# Edits to a nanobody modelled against a DUF2779 domain-containing protein

Target, a DUF2779 domain-containing protein from Campylobacterales (possibly a single domain of it): MTNKIINKTYIKTHTKLIRDYFSALTFPIYYLELSEVKQSEKKCSYFFYSLHIEYEDKSIEHKELDIVDNSDSHLTLAAILCKDIPNNVSILSSNIKMQKQIIKDLAIKYESLSPNLISIYENSKDLHCAFKETKEQF

Starting binder, a 117-residue nanobody (VHH): QVQLQESGGGLVQAGGSLRLSCKASGIIFIDYLMTWYRQAPGKERELVALILPSGLAETVDSVKGRFTISRDNVQNTVYLEMNNLKPEDTAVYYCNAWHFDTGRQYWGQGTQVTVSS

Here is the predicted structure of the unmutated complex.
């Protein structure tokens, strides 16, 4: 049970460590969790989507969706990402490898959405990096 | 009460054009992703195009270059301009509103598009 779930308590508990490590972060800070579960028949995908937005005043907004559908879940996810996450913002993820692969695939497939999706891809950083030095000091 | 009303369907010859409209009432229009779907007899409903409140839009490959989606956020209306229509475009076309924050969906009753050869 080593998976960390980003939630409001986790962000509040660790916000100073996170912000000290990532000195170039700008508010608001976007904590994005995105995962894909492919069905065995490859007929469609389910996406788990969770977004926390941390503001400078320490308030946190949260949105969570299961994007379950038929033939269009990939395009729907791409649209949601482009709606919720502005260009050139600070993005942190606990599952960075899977998240970046999903976003890269969407950006390749959906040309008109690609500039925003590429921005999300390029500005996403690995949240776990802030905690590696803490373990070594222990 | 939320209502989505499609119009503009009909019978057209192959190579022809149609413009579908969907008027929304009872929602805050800019909170919704607007999507056109279609369903041919005996087939599953499929996404055709979608559009964000900003006007940023995407279409599926089978209609790319032929169909254009647009929205008027003042009139709470989404459009589908269909050009170079083919018999395989024959379907009932449905308007869908998908709430960005909750995932709540609303559907119109559909408008028939029939393309003859």
């Amino acid at each position: 049970m080593t998976n960390k779930i980003i939630n409001k308590t986790y962000i509040k508990t660790h916000t100073k460590l996170i912000r000290d490590y990532f000195s170039a972060l700008t508010f608001p800070i976007y904590y994005l969790e995105l995962s894909e579960v492919k069905q065995s028949e490859k007929k469609c995908s389910y996406f788990f989507y969770s977004l926390h937005i941390e503001y400078e005043d320490k308030s946190i907004e949260h949105k969570e969706l299961d994007i379950v559908d038929n033939s269009d879940s990939h395009l729907t996810l791409a649209a949601i990402l482009c709606k919720d996450i502005p260009n050139n913002v600070s993005i942190l993820s606990s599952n960075i490898k899977m998240q970046k692969q999903i976003i890269k695939d969407l950006a390749i497939k959906y040309e008109s959405l690609s500039p925003n999706l590429i921005s999300i891809y390029e500005n996403s950083k690995d949240l776990h990096c802030a905690f590696k030095e803490t373990k070594e000091q222990f | 009460q939320v209502q989505l009303q499609e119009s503009g369907g009909g019978l057209v010859q192959a190579g022809g054009s149609l413009r579908l409209s969907c008027k929304a009432s009872g929602i805050i229009f800019i909170d919704y992703l607007m999507t056109w779907y279609r369903q041919a007899p005996g087939k599953e409903r499929e996404l055709v195009a979608l559009i964000l409140p900003s006007g940023l839009a995407e279409t599926v490959d089978s209609v790319k270059g032929r169909f254009t989606i647009s929205r008027d956020n003042v009139q709470n209306t989404v459009y589908l301009e269909m050009n170079n229509l083919k018999p395989e475009d024959t379907a009932v076309y449905y308007c869908n509103a998908w709430h960005f924050d909750t995932g709540r969906q609303y559907w119109g009753q559909g408008t028939q598009v029939t393309v003859s050869s």

The site was largely helical, comprising target residues L75, T76, A79, I80, C82, K83 and D84, together with K109, E111, S112, L113 and N116. It also included strand residues K63 and L65 and loop residues V68, D69, S71, D72 and Y110. Numbering runs sequentially along each chain and follows no antibody scheme.

In the starting model, binder L33 (CDR1) and L50 and L52 (CDR2) gathered around target A79, while framework Y37 and L47 met target D72. Binder residues 56 to 58 lay along the target's Y110 to L113 stretch. From CDR3, W98, F100 and D101 faced the target between K63 and D84.

All structures and effects described here were computed, with each design assessed at its predicted interface, and none was measured. Each design was made from, and compared with, the best one up to that point, called the template.

## Design 1: P53W and L56V

The CDR2 edits P53W and L56V were strongly disfavored by the calculation. Binder P53 had only grazed target K83, and L56 had rested against target L113. The edited binder could not be placed reliably, so its contacts were unknown. Exchanging a rigid proline for a bulky indole may have disturbed the loop, and valine may have been too short to reach L113, but the two effects could not be separated.

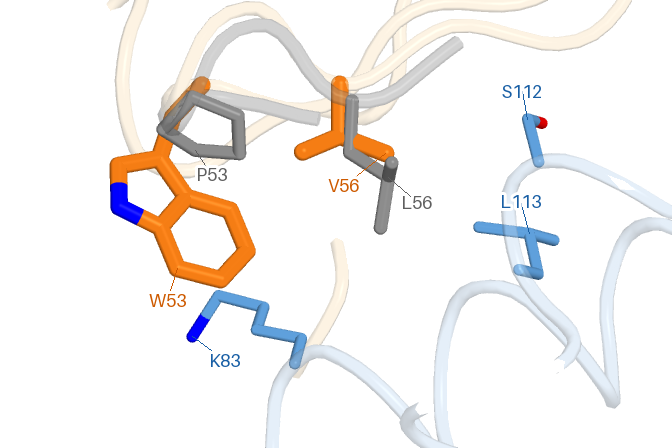
Binder edits P53W and L56V near target K83, S112 and L113, with old side chains in gray, new ones in orange and target residues in blue. In every panel, a dashed line is a polar contact in that particular model; the description keeps to bonds found in a majority of the models.

## Design 2: G103A

G103A, in CDR3, left the modelled interface about as good as before. Glycine and alanine both made only marginal contact with target L65, suggesting room for a methyl group but little for it to do. Elsewhere, binder L47 traded its contact with target D72 for a backbone hydrogen bond to S71. The edit was not kept.

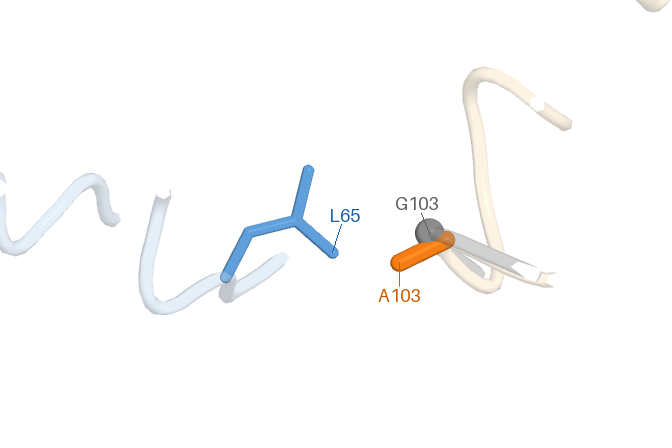
Binder edit G103A beside target L65.

## Design 3: L33F, L56I and F100Y

Together, L33F, L56I and F100Y were expected to reduce affinity. The larger F33 reached target I80 as well as A79, and Y100 preserved both the backbone hydrogen bond to target K63 and the contact with K83. However, I56 merely brushed target S112 and L113, where leucine had sat firmly against L113, and binder L52 lost contact with K83. Looser CDR2 packing may have contributed, although no edit was tested alone.

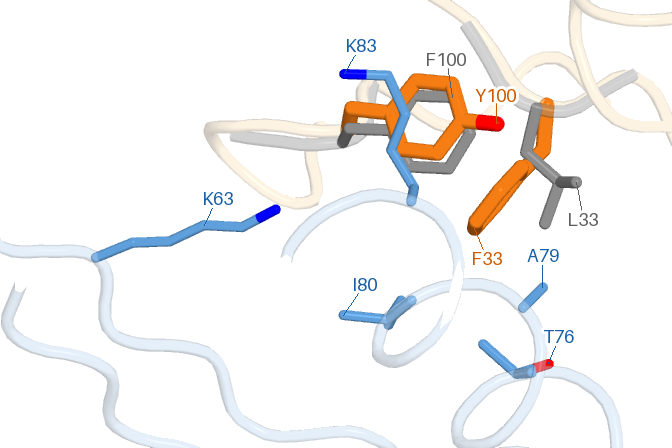
Binder edits L33F and F100Y with target K63, T76, A79, I80 and K83.

## Design 4: L52G

A large predicted loss followed L52G. In the template, this CDR2 leucine lay across target A79, C82 and K83, and without it no dependable binding arrangement emerged. Glycine removes the side chain and loosens the backbone, so the result suggested that nonpolar bulk here helped seat the loop on the helix.

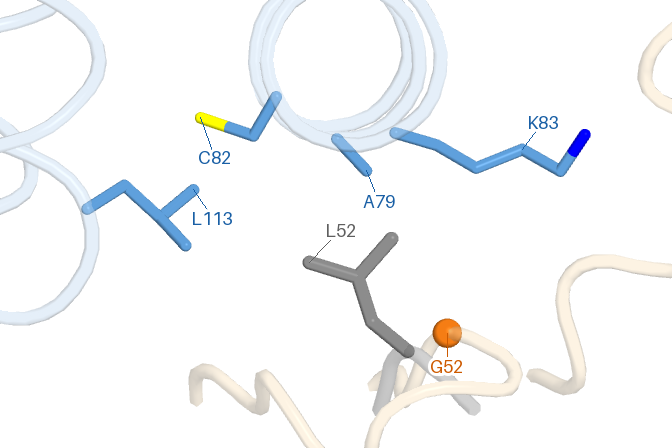
Binder edit L52G with target A79, C82, K83 and L113.

## Design 5: L52I and A57S

With L52I and A57S, the modelled interface improved. Isoleucine retained the contacts with target A79, C82 and K83, consistent with a need for an aliphatic side chain at position 52. Binder A57 had formed a backbone hydrogen bond to target S112, whereas S57 only skimmed S112 and L113. These contacts did not account for the gain, and neither edit could be credited individually. Both were carried into the new template.

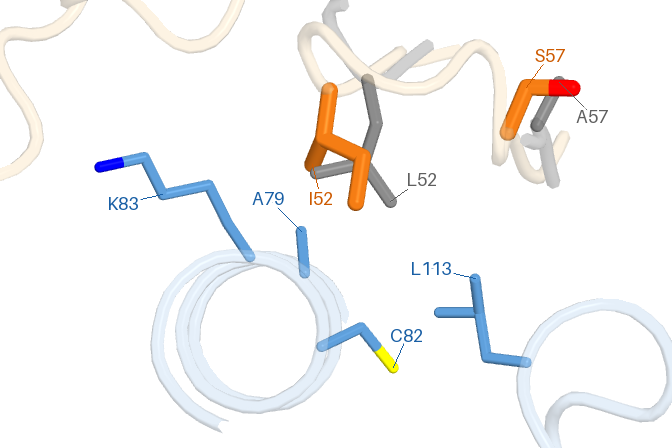
Binder edits L52I and A57S with target A79, C82, K83 and L113.

## Design 6: L50F

L50F, in CDR2, was expected to enhance affinity. Leucine had contacted target L75 and A79; phenylalanine kept L75 and exchanged A79 for Y110 and L113. The ring plausibly bridged the hydrophobic side chains of these two parts of the site.

Neighboring binder residues also adjusted. L33 gained target L75 and T76, and S57 formed a backbone hydrogen bond to S112, while L47 lost D72 and I52 lost C82 and K83. This design became the template.

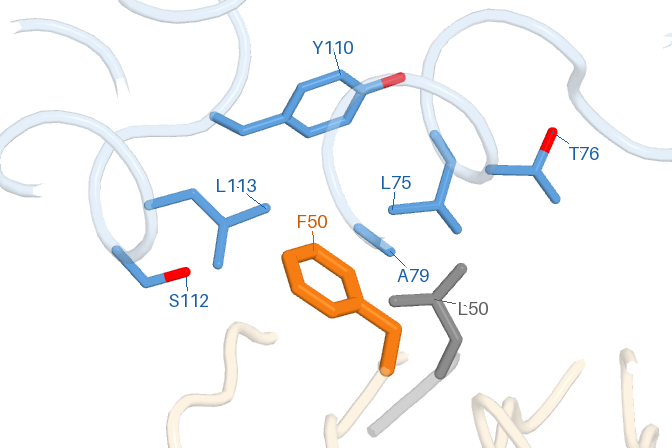
Binder edit L50F with target L75, T76, A79, Y110, S112 and L113.

## Design 7: P53D, S57A and G103A

The combination of P53D, S57A and G103A gave a binder expected to be weaker. Binder P53 had no persistent target contact in this template, whereas D53 formed a salt bridge with target K83. A57 lacked the backbone hydrogen bond that S57 had made to target S112, and position 103 remained peripheral to L65.

Binder I52 regained target C82, but L33 lost T76, and E58 lost both its contact with S112 and its hydrogen bond to the E111 backbone. The new charge pair apparently did not compensate for these losses, and the template was retained.

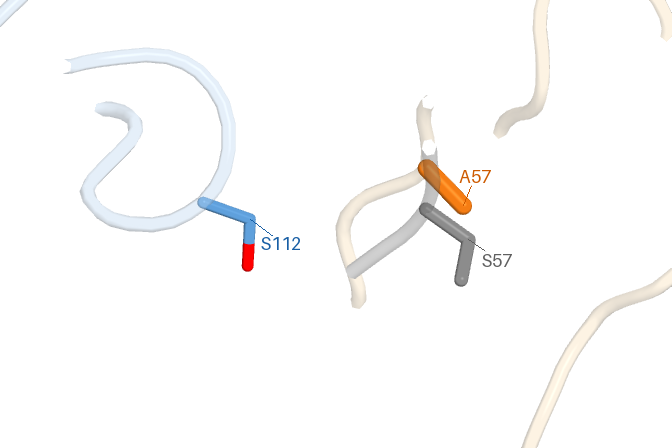
Binder edit S57A beside target S112.

## Design 8: W98R

The modelled interface deteriorated sharply with W98R. The CDR3 tryptophan had spanned target L65, T76 and I80. Arginine touched and hydrogen-bonded to T76 but left the two hydrophobic residues, and binder L33 also lost T76. In this template, the added polar interaction seemed a poor exchange for the indole's broad nonpolar surface.

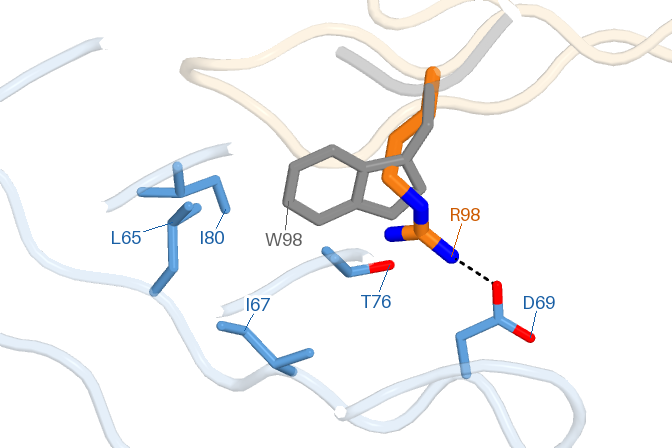
Binder edit W98R with target L65, I67, D69, T76 and I80.

## Design 9: L33F, E58D and T102N

L33F, E58D and T102N together were expected to reduce affinity substantially. Binder E58 had lain along target Y110, E111 and S112, hydrogen-bonding to the last two. Aspartate, one methylene shorter, held only its interactions with S112. F33 kept target T76 and A79 but lost L75, and binder F50 lost Y110. N102, like the threonine it replaced, scarcely met target L65.

Reduced reach at position 58 was a plausible cause. However, L33F had now appeared in two disfavored designs and could also have contributed.

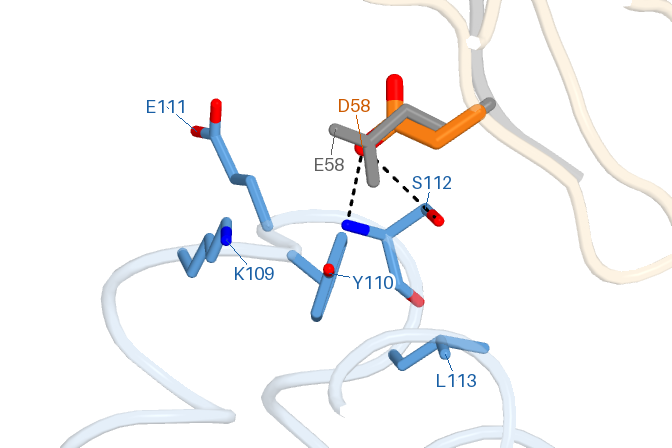
Binder edit E58D with target K109, Y110, E111, S112 and L113.

## Design 10: F100W

The calculation heavily disfavored F100W. Tryptophan reproduced the phenylalanine's contacts with target A79, I80 and K83 and its backbone hydrogen bond to K63. The losses lay elsewhere: binder L33 parted from target L75 and T76, and E58 no longer bonded to the E111 backbone. The larger ring may have fitted only by shifting the rest of the binder.

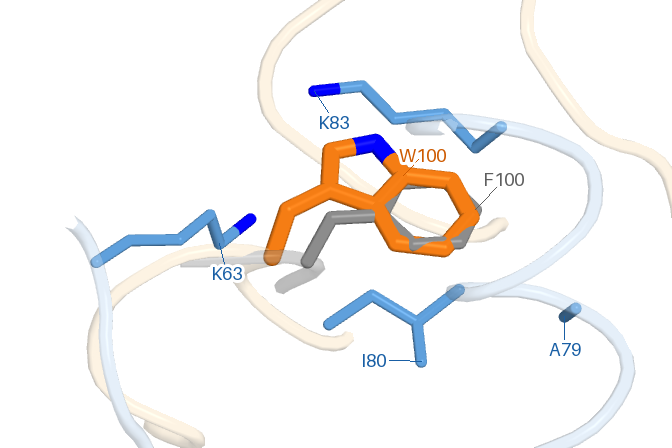
Binder edit F100W with target K63, A79, I80 and K83.

## Design 11: P53D

On its own, P53D produced a predicted loss. As in design 7, aspartate formed a salt bridge with target K83 and binder I52 regained C82, while L33 lost T76 and E58 lost its bond to the E111 backbone. This edit was therefore sufficient for those shifts. An exposed salt bridge often contributes little, and proline may have been more useful for holding the shape of CDR2.

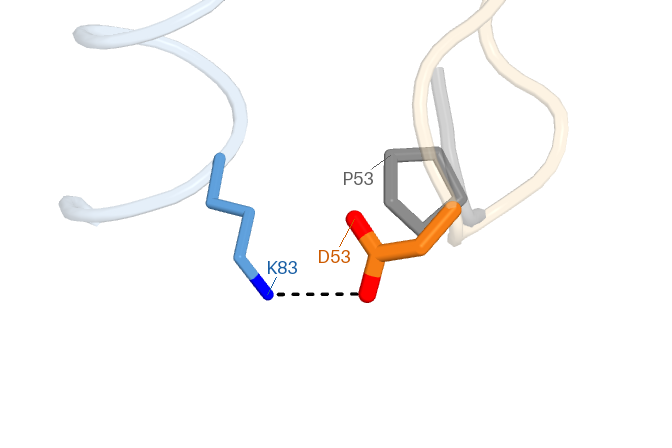
Binder edit P53D beside target K83.

## Design 12: G103A

Applied to the current template, G103A again made no appreciable predicted difference. Alanine came lightly against target D66 as well as L65, which glycine had already grazed. Neither contact was substantial, consistent with a tolerant position at the rim of the interface. The template kept its glycine.

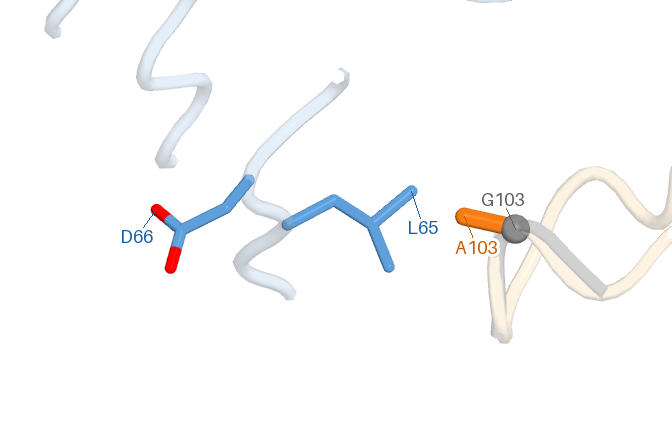
Binder edit G103A with target L65 and D66.

## Design 13: F100M

F100M was expected to yield a weaker binder. Methionine maintained the backbone hydrogen bond to target K63 and the contact with K83, but lost A79 and I80. Binder W98 also lost target L65. Binder D101 gained a salt bridge to K83 while approaching the like-charged D84. Taken with design 10, this suggested that a phenyl ring fitted the helix surface better than either a flexible chain or a larger ring.

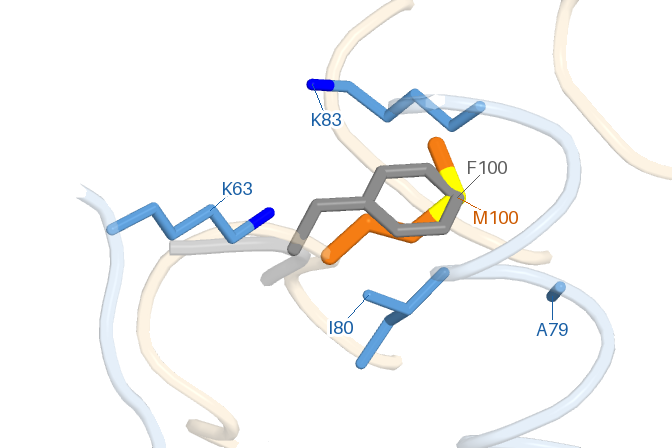
Binder edit F100M with target K63, A79, I80 and K83.

## Design 14: S57A and W98R

Pairing S57A with W98R led to a large predicted loss. R98 formed a salt bridge with target D69 and touched T76, but again gave up the tryptophan's contacts with L65 and I80. A57 lacked the backbone hydrogen bond to target S112.

Binder F50 gained A79 and I52 gained C82, but L33 lost L75 and T76, E58 lost its bond to the E111 backbone, and D101 drew near the like-charged D84. Because W98R alone had been strongly disfavored in this template, it could have accounted for much of the loss.

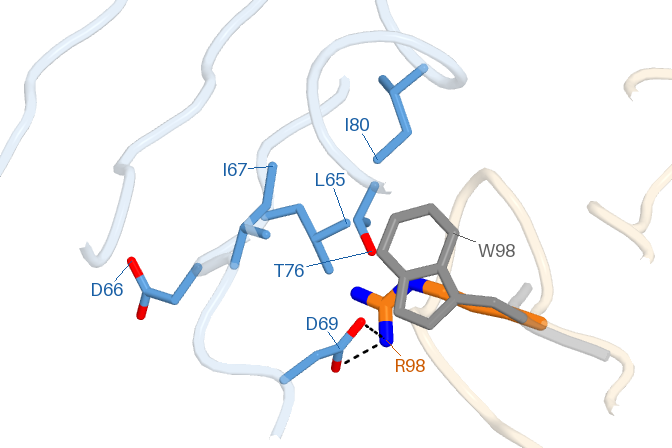
Binder edit W98R with target L65, D66, I67, D69, T76 and I80.

## Design 15: F50L, W98R and G103A

The combination of F50L, W98R and G103A was favored by the calculation. The restored L50 returned to target L75 and A79, releasing Y110 and L113. R98 again left target L65 and I80 and kept T76, but now hydrogen-bonded to the V68 backbone. A103 stayed marginal to L65.

The framework also engaged the target loop: binder Y37 contacted and hydrogen-bonded to D69, and L47 made a backbone hydrogen bond to S71. Meanwhile, binder L33 lost L75 and T76, and L56 lost L113.

Arginine had been disfavored alongside F50, so its value appeared to depend on context. The smaller L50 may have let the binder settle toward the V68 to S71 loop, although a contribution from A103 could not be excluded. All three edits were kept.

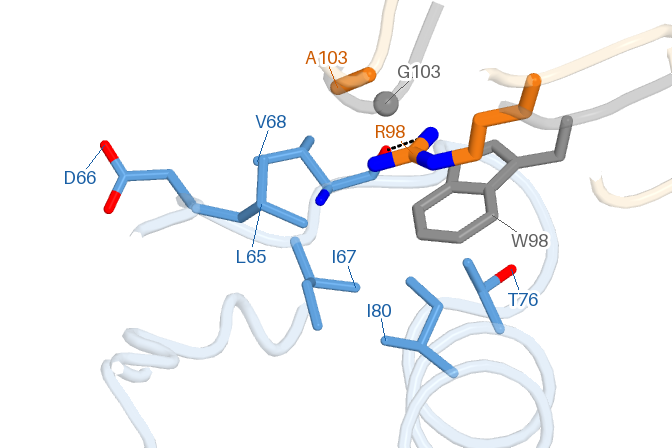
Binder edits W98R and G103A with target L65, D66, I67, V68, T76 and I80.

## The resulting design

Design 15 was the best overall, differing from the start by L52I, A57S, W98R and G103A. Its interface was modelled with confidence, and it was expected to be a much stronger binder than the starting nanobody.

Final sequence: QVQLQESGGGLVQAGGSLRLSCKASGIIFIDYLMTWYRQAPGKERELVALIIPSGLSETVDSVKGRFTISRDNVQNTVYLEMNNLKPEDTAVYYCNARHFDTARQYWGQGTQVTVSS

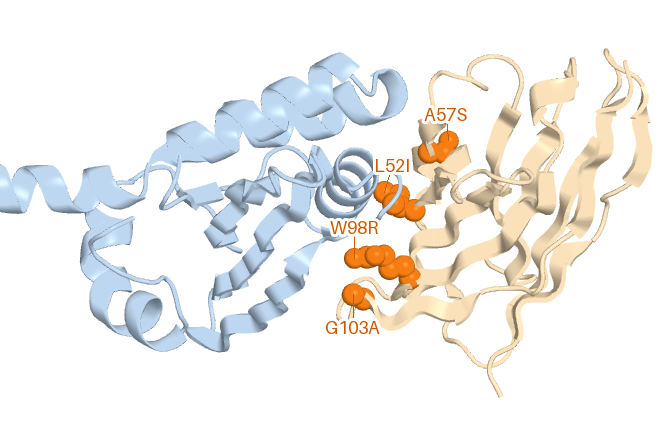
The whole final complex, with the target in pale blue, the binder in pale orange and side chains that differ from the start as orange spheres.

## What the predictions favored at this site

The predictions favored nonpolar coverage of the target helix from L75 to K83. Binder position 52 carried this with leucine or isoleucine, and position 100 with phenylalanine, whose backbone also bonded to target K63. The best design kept L33 against target A79, a long acidic E58 reaching the E111 backbone, and D101 paired with K63, although their individual contributions were not isolated.

Positions 50 and 98 were best chosen together. F50 worked with W98, both covering hydrophobic surface. The most favored arrangement combined L50 and R98, in the presence of A103, with hydrogen bonds from R98, Y37 and L47 to the target's V68 to S71 loop.

The calculations argued against glycine at 52, aspartate in place of P53, tryptophan or methionine at 100, and R98 alongside F50. L33F, P53W, L56V, L56I, E58D, F100Y and T102N appeared only in disfavored combinations, so the case against each was less certain. A new salt bridge was not enough for a predicted gain when existing packing and backbone hydrogen bonds were lost with it.